# Side-chain substitutions in an antibody Fv directed against a tail terminator

An arginine on a helix of the target, a tail terminator protein, is the most distinctive residue of the site: three acidic side chains of the starting antibody Fv converge on it.

Target sequence: MADLVVFPDTDALARTLLLQELAVRGVTGIGVATKLPSPVPNRFVRLFTLPGREVCRRTQWVQVIAQVYDTAGQDVRCSQLAQLVAGILRSAPDVVVDGDATPVSEPCEKHGPYPSEDPDLPGRPRYQVNLTWTVQSSVTP

Starting Fv: VH: QVQLQESGPGLVKPSQTLSLTCSFSGFSLNTEEDGVGWIRQPSGKGLEWLAHIDADNVKFYNPSLKSRLTISKDTSKNQVSLKITSVTAADTAVYFCAHLNGLQYYFDYWGQGTLVTVSS VL: DIQMTQSTSSLSASVGDRVTITCRASQSVDGWLNWYQQKPGKAVKLLIYYASYLYSGVPSRFSGSGSGTDYTLTISSLQQEDFATYFCQQHGIGVSTFGQGTKLEIK

Structure prediction before any mutation:
């Protein structure tokens, strides 16, 4: 029977990693999810992944996108949180989650943070971070 | 309609492990919007958050109790469990489980609570 | 860890009164603060989330306000059924902390 190659849920992985590492650093007053809640909080990170290129059968590149929101006039605070978020997500190859190393390995590429306005929330700062993760599969017999 | 119900041993001897189960209906741990938390209340005292877990298996523990707590889920049974090791009389309380909204970070539906007494 | 302080442990008021209950955080929680009502023998109820938003089904006499470290729950015209203990709760990344509670006694 041929082994089944299954890639992890990268949205769940990204959210778990970010929540864990923010909590370790004592960060408060921030929400994290893949969807913007209604009403939109003052400070929030929308975090999701997009499928990338398959590198080989057991390895794929995944794009990780973090959108960091704050209130009007808080552009510096928003940028600072975005830098922290970017650093945490970039550290994925080095982080342990639930006692296990993540399936993310080098190389990883980071673009941003850069300002990126949300047209539905004019006047509120939003910074976006794009990363590429190299993600390893699991093998199911 | 959302319902949660706690079950536990009622009486536990000191130094033993307290095991609690939350059985729920009206939601599933399938999306980030759903989680389950444990909160306790000693007689005549306030609420103390213990732990919570979400659909992505993200787990958080009260830092003052973290070494003694284990939270886990069984999504197929719609159950969440909490274990507290090395119990003492200070762990005597009513234990609640509650639905956590993972987007808005609130506990909107609570069980009735189950009393656990730690006594020789 | 964030400490949540409700400086008043007990309050007495009459039906029809306007009641304000306060909650202070040891550091800014940036609006991530909820209010709960607990009555003896009943399930805990969520009243207010994210500082000022009324949860579905909660009477409009309840309102919340505040920012940064200082938050209030207001009952605009106290009713007999509002005899209860009220808790604030911050919920930040990963950690949740409740205030000590304020017991509201109806004269």
């Amino acid at each position: 029977m041929a082994d089944l190659v299954v890639f992890p849920d990268t949205d769940a992985l990204a959210r778990t990693l970010l929540l864990q590492e923010l909590a370790v650093r004592g960060v408060t007053g921030i929400g994290v999810a893949t969807k913007l809640p209604s009403p939109v909080p003052n400070r929030f990170v929308r975090l999701f992944t997009l499928p990338g290129r398959e590198v080989c059968r057991r390895t794929q590149w995944v794009q990780v996108i973090a959108q960091v929101y704050d209130t009007a006039g808080q552009d510096v605070r928003c940028s600072q949180l975005a830098q922290l978020v970017a650093g945490i997500l970039r550290s994925a190859p080095d982080v342990v989650v639930d006692g296990d190393a993540t399936p993310v390995s080098e190389p990883c590429e980071k673009h941003g943070p850069y300002p990126s306005e949300d047209p539905d929330l004019p006047g509120r700062p939003r910074y976006q971070v794009n990363l590429t993760w190299t993600v390893q599969s699991s093998v199911t017999p | 309609q959302v319902q949660l119900q706690e079950s536990g041993p009622g009486l536990v001897k000191p130094s033993q492990t307290l095991s609690l189960t939350c059985s729920f209906s009206g939601f599933s741990l399938n999306t980030e919007e759903d989680g389950v938390g444990w909160i306790r209340q000693p007689s005549g005292k306030g609420l103390e958050w213990l732990a919570h877990i979400d659909a992505d298996n993200v787990k958080f523990y009260n830092p003052s109790l973290k070494s003694r707590l284990t939270i886990s889920k069984d999504t197929s049974k719609n159950q969440v469990s909490l274990k507290i090791t090395s119990v003492t009389a200070a762990d005597t309380a009513v234990y609640f489980c509650a639905h956590l909204n993972g987007l808005q970070y609130y506990f909107d539906y609570w069980g009735q609570g189950t009393l656990v007494t730690v006594s020789s | 860890d964030i400490q949540m302080t409700q400086s008043t442990s007990s309050l007495s008021a009459s039906v029809g009164d306007r009641v304000t209950i306060t909650c202070r955080a040891s550091q800014s929680v940036d609006g991530w603060l909820n209010w709960y009502q607990q009555k003896p023998g009943k399930a805990v109820k969520l009243l207010i989330y994210y500082a000022s938003y009324l949860y579905s089904g909660v009477p409009s006499r309840f309102s919340g306000s505040g920012s940064g470290t200082d938050y209030t729950l207001t009952i605009s015209s106290l009713q007999q059924e509002d005899f209860a203990t009220y808790f604030c709760q911050q919920h930040g990344i990963g950690v949740s902390t409740f205030g000590q509670g304020t017991k509201l006694e109806i004269k």

Antibody residues carry the prefix H: (heavy chain) or L: (light chain), and target residues carry none. Numbering is sequential along each chain and follows no antibody scheme. The arginine is Arg15, and its partners are H:Glu32, H:Asp54 and H:Asp56. All structures and binding outcomes here are computed predictions, not measurements. Each mutant is compared with its parent, the best design at that point.

## 1. H:Tyr105

Predicted binding deteriorates after the substitution of H:tyrosine 105 to valine. In CDR-H3, the tyrosine lies against Gly31 and hydrogen-bonds to the Val32 backbone, whereas valine makes no lasting contact. Glycine leaves the main chain accessible to a flat ring, and valine is probably too short to reach it. The parent is retained.

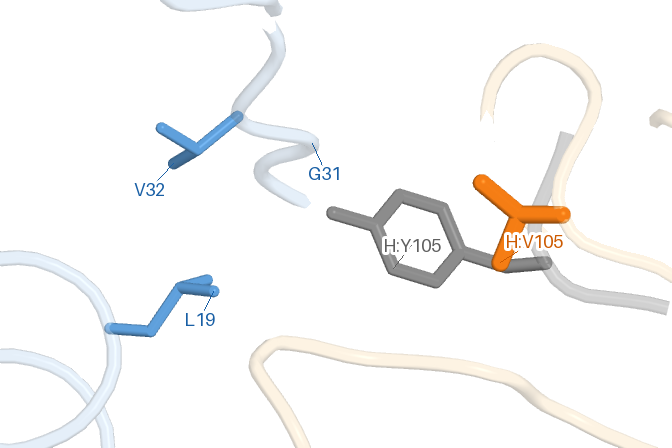
H:tyrosine 105 to valine, with the old side chain gray, the new one orange, and target residues Leu19, Gly31 and Val32 blue. These views use one predicted model apiece and draw its polar contacts as dashes; a bond that most other predictions lack is treated as absent in the text.

## 2. H:Gln104

With H:glutamine 104 to leucine, the modelled grip on the target tightens. This CDR-H3 position trades a hydrogen bond to the Ser38 backbone for packing against Pro37 and Pro41, and H:Leu103 also meets Pro37. Covering the nonpolar proline rings seems to outweigh several losses elsewhere, including the salt bridge from L:Asp30 to Arg77. This mutant becomes the parent.

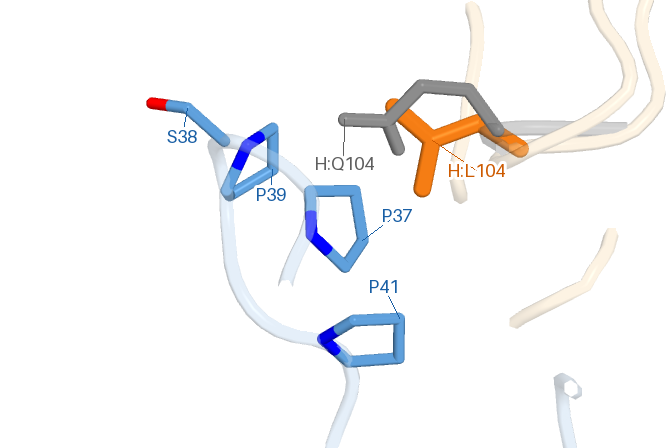
H:glutamine 104 to leucine, beside Pro37, Ser38, Pro39 and Pro41.

## 3. L:Ile93

After L:isoleucine 93 to tryptophan, predicted affinity is reduced. The CDR-L3 isoleucine nestles among Leu19, Leu22, Ala23 and Ile30. Tryptophan reaches Gly29 but leaves Leu22 and Ala23, and packing by L:Ile2, L:Trp32 and H:Leu104 also suffers. The indole appears too bulky for this hydrophobic patch, and isoleucine stays.

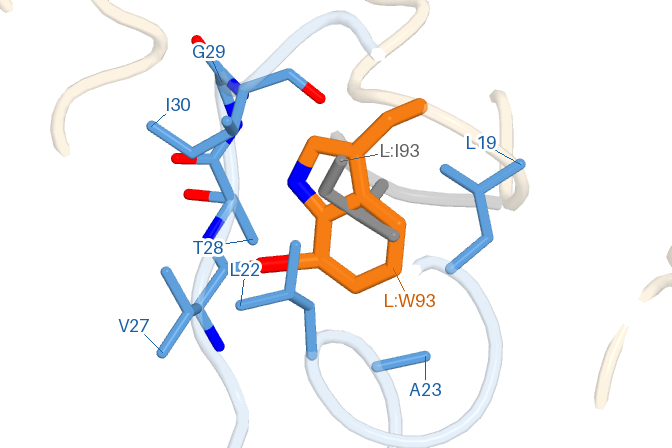
L:isoleucine 93 to tryptophan, near Leu19, Leu22, Ala23, Gly29 and Ile30.

## 4. L:Val29 and L:Asp30

Taken together, L:valine 29 to isoleucine and L:aspartate 30 to glutamate appear to favor binding in the model. In CDR-L1, either side chain at L:29 only grazes Gly29. Where the parent's aspartate contacts just Gly29, glutamate adds packing against Arg43 and restores the salt bridge with Arg77. Its extra methylene plausibly supplies the reach, although neither substitution is tested alone. Both are carried forward.

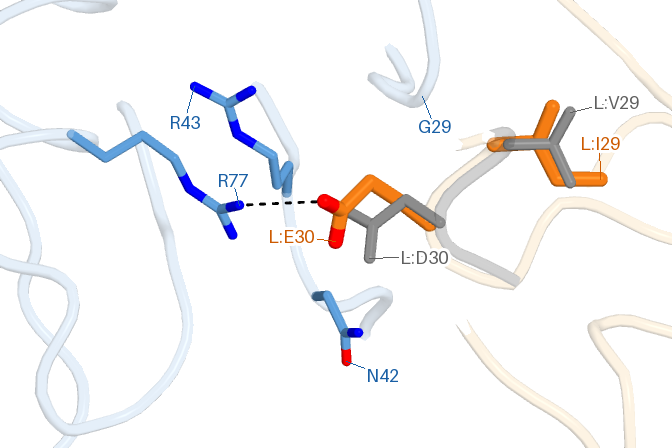
L:valine 29 to isoleucine and L:aspartate 30 to glutamate, with Gly29, Asn42, Arg43 and Arg77.

## 5. H:Leu104

The mutant carrying H:leucine 104 to glutamine is predicted to be a compromised binder. The Ser38 hydrogen bond returns, as do the contacts of H:Tyr105 with Gly31 and Val32, but glutamine gives up Pro37 and Pro41. This reversal supports the inference that nonpolar packing is worth more here than the polar contact. Leucine is kept.

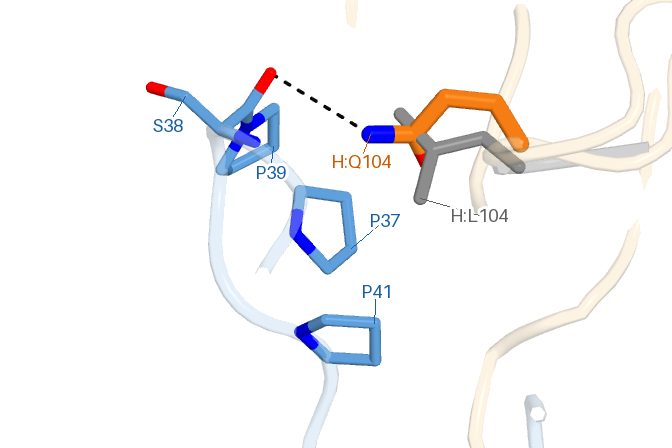
H:leucine 104 to glutamine, beside Pro37, Ser38, Pro39 and Pro41.

## 6. L:Gly92

Computed affinity after L:glycine 92 to serine stands above that of the parent. Glycine in CDR-L3 has no persistent target contact, while serine rests against Gly29 and hydrogen-bonds to its backbone. Among other shifts, H:Tyr105 regains Gly31 and Val32, and H:Val58 reaches Leu19. A small hydroxyl group seems well suited to the exposed main chain of this target loop. The mutant becomes the parent.

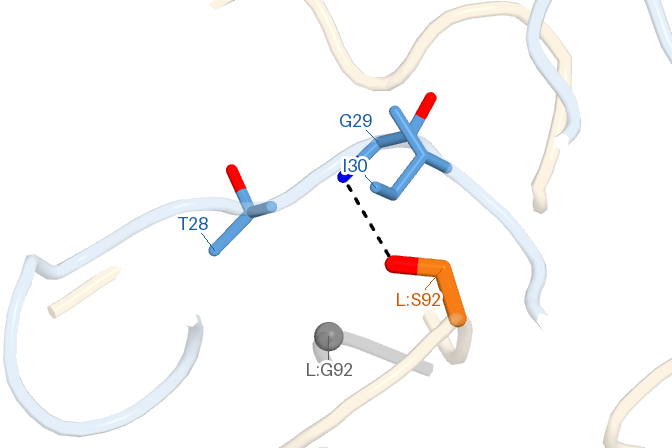
L:glycine 92 to serine, next to Thr28, Gly29 and Ile30.

## 7. L:Tyr50

Predicted binding remains comparable after L:tyrosine 50 to asparagine. The CDR-L2 tyrosine touches Pro41 and hydrogen-bonds to the Asn42 backbone, and asparagine sustains neither contact. New hydrogen bonds elsewhere, including one between L:Glu30 and Asn42, may compensate. The substitution is not adopted.

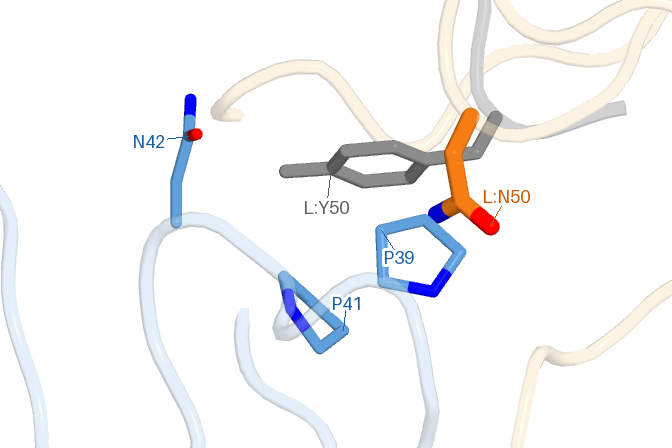
L:tyrosine 50 to asparagine, with Pro39, Pro41 and Asn42.

## 8. H:Leu104

With H:leucine 104 to tryptophan, the modelled grip loosens. The indole keeps Pro37 and Pro41 and adds Pro39, but H:Val58 shifts from Thr16 and Leu19 to Ala12, and H:Tyr105 leaves Gly31. The larger ring may alter how the heavy chain sits on the target. The parent is unchanged.

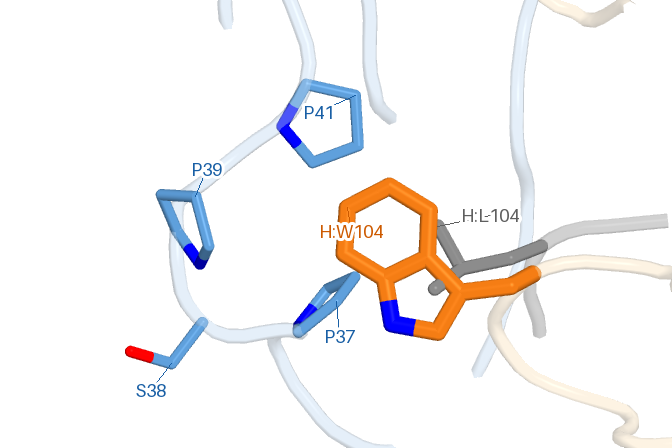
H:leucine 104 to tryptophan, beside Pro37, Ser38, Pro39 and Pro41.

## 9. H:Asp56

After H:aspartate 56 to tyrosine, expected affinity is essentially unchanged. This CDR-H2 position keeps its contact with Ala12 and replaces a salt bridge to Arg15 with packing against the same residue. H:Glu32 also loses its bridge to Arg15. An aromatic ring against arginine can be favorable and perhaps offsets the lost charge pairing. Aspartate is retained.

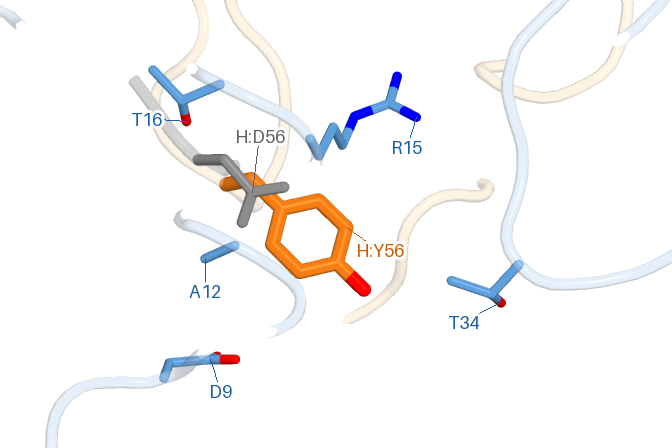
H:aspartate 56 to tyrosine, near Asp9, Ala12, Arg15 and Thr16.

## 10. L:Ser92 and L:Ile93

In combination, L:serine 92 to aspartate and L:isoleucine 93 to valine are predicted to disfavor binding. Aspartate preserves the Gly29 hydrogen bond but moves its packing to Thr28. Valine holds Leu19 and Leu22 and adds Ala23, yet loses the isoleucine's contacts from Ile30 to Val32, including a main-chain hydrogen bond with Ile30. H:Tyr105 disengages from this stretch too. Either substitution could be responsible, and neither is kept.

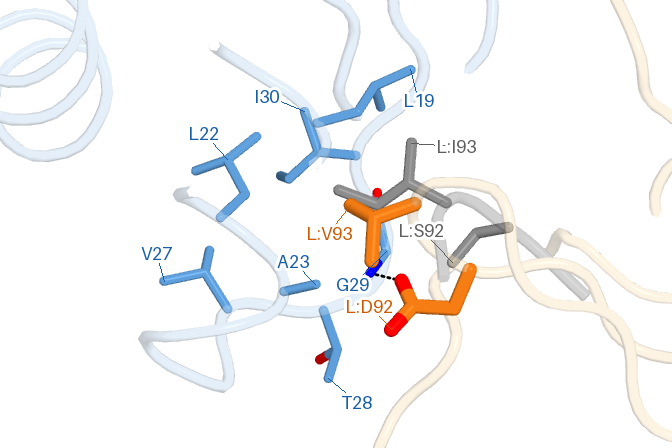
L:serine 92 to aspartate and L:isoleucine 93 to valine, with Leu19, Leu22, Ala23 and Val27 to Ile30.

## 11. L:Tyr53

The mutant carrying L:tyrosine 53 to leucine behaves in the model much like the parent. Both side chains lie against Pro39, which suggests that this CDR-L2 contact does not require an aromatic ring. Tyrosine remains in place.

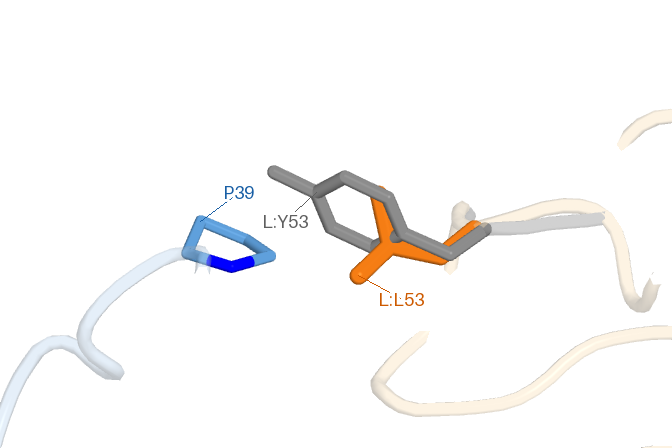
L:tyrosine 53 to leucine, beside Pro39.

## 12. H:Val58

Predicted affinity after H:valine 58 to threonine stands below that of the parent. The CDR-H2 valine packs against Thr16 and Leu19 on the target helix, whereas threonine offers only a hydrogen bond to Thr16. As the two side chains have similar shapes, the likely cost is the exchange of a methyl for a hydroxyl at a nonpolar contact. Valine stays.

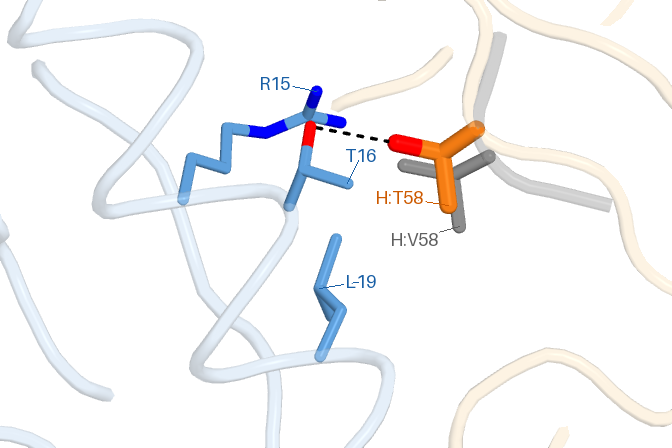
H:valine 58 to threonine, with Arg15, Thr16 and Leu19.

## 13. H:Leu104

Computed binding deteriorates after H:leucine 104 to phenylalanine. The ring adds Ser38 and Pro39 to leucine's contacts, but H:Tyr105 lets go of Gly31 and Val32, and L:Ser92 loses its hydrogen bond to Gly29. As with tryptophan, wider local coverage seems to come at the expense of fit elsewhere. Leucine is retained.

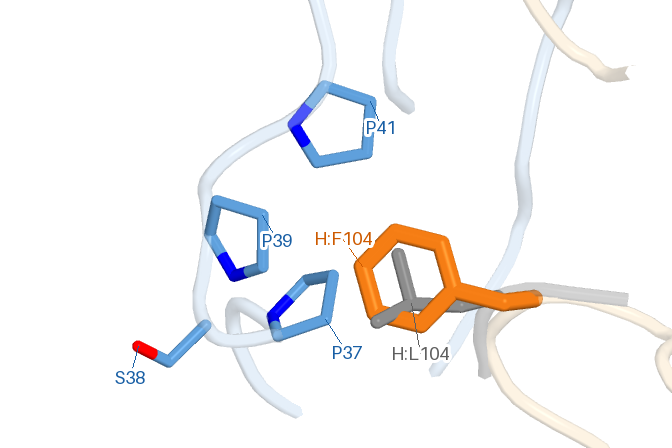
H:leucine 104 to phenylalanine, beside Pro37, Ser38, Pro39 and Pro41.

## 14. H:Phe60 and H:Leu103

With H:phenylalanine 60 to tryptophan and H:leucine 103 to phenylalanine, the predicted grip loosens. In CDR-H2, tryptophan keeps the same partners, Leu19 and Ala23, while in CDR-H3 phenylalanine adds Ala33 to Lys35 and Pro37. However, the salt bridge from H:Glu33 to Lys35 breaks, and H:Tyr105 exchanges Gly31 and Val32 for a hydrogen bond to Arg15. Added bulk may displace these neighbors, though the two effects cannot be separated. Both substitutions are dropped.

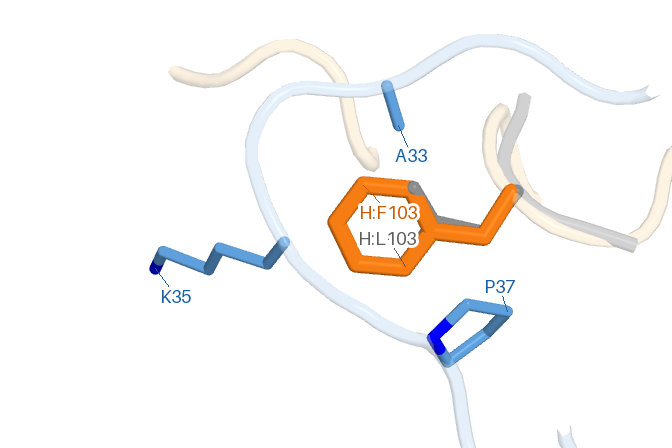
H:leucine 103 to phenylalanine, with Ala33, Lys35 and Pro37.

## 15. L:Trp32 and L:Tyr53

After L:tryptophan 32 to tyrosine and L:tyrosine 53 to histidine, modelled affinity is reduced. The CDR-L1 tyrosine hydrogen-bonds to the backbone of Gly31 and Arg43 instead of Gly29, and lacks the indole's packing against Ile30 and Gly31. L:Ser92 and L:Ile93 each lose a contact with the same loop. Histidine still touches Pro39, so the change at L:32 is the likelier cause, although it is not isolated. The parent is retained.

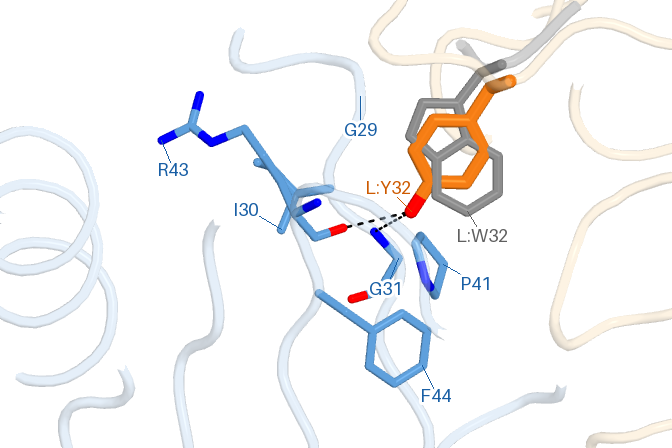
L:tryptophan 32 to tyrosine, among Gly29, Ile30, Gly31, Pro41 and Arg43.

## The resulting design and the target's preferences

The best design is mutant 6, which combines H:glutamine 104 to leucine, L:valine 29 to isoleucine, L:aspartate 30 to glutamate and L:glycine 92 to serine. It is predicted to bind far better than the starting Fv, and its interface is modelled with confidence.

Final Fv: VH: QVQLQESGPGLVKPSQTLSLTCSFSGFSLNTEEDGVGWIRQPSGKGLEWLAHIDADNVKFYNPSLKSRLTISKDTSKNQVSLKITSVTAADTAVYFCAHLNGLLYYFDYWGQGTLVTVSS VL: DIQMTQSTSSLSASVGDRVTITCRASQSIEGWLNWYQQKPGKAVKLLIYYASYLYSGVPSRFSGSGSGTDYTLTISSLQQEDFATYFCQQHSIGVSTFGQGTKLEIK

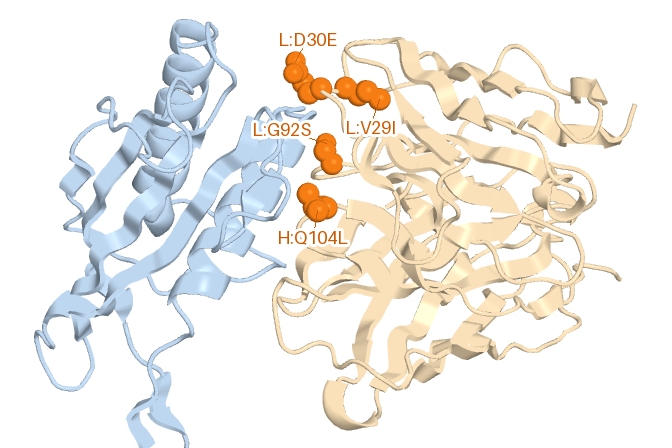
The final complex, with the target pale blue, the binder pale orange, and side chains that differ from the start as orange spheres.

The predictions favor medium-sized aliphatic side chains on the nonpolar patches: leucine at H:104 against Pro37 and Pro41, isoleucine at L:93 among Leu19, Leu22 and Ile30, and valine at H:58 on the helix. Along Gly29 to Val32, they favor residues that both pack and hydrogen-bond to the backbone, namely H:Tyr105, L:Ser92 and probably L:Trp32. Acidic residues meet Arg15, Lys35 and Arg77, with glutamate at L:30 favored in company with isoleucine at L:29. H:56, L:50 and L:53 each tolerate the one alternative tried.

The predictions argue against aromatic bulk at H:104 or L:93, against polar replacements at H:104 or H:58, and against shortening H:Tyr105. On this target, a side chain that touches more residues can still lower predicted affinity, apparently by unsettling the rest of the interface.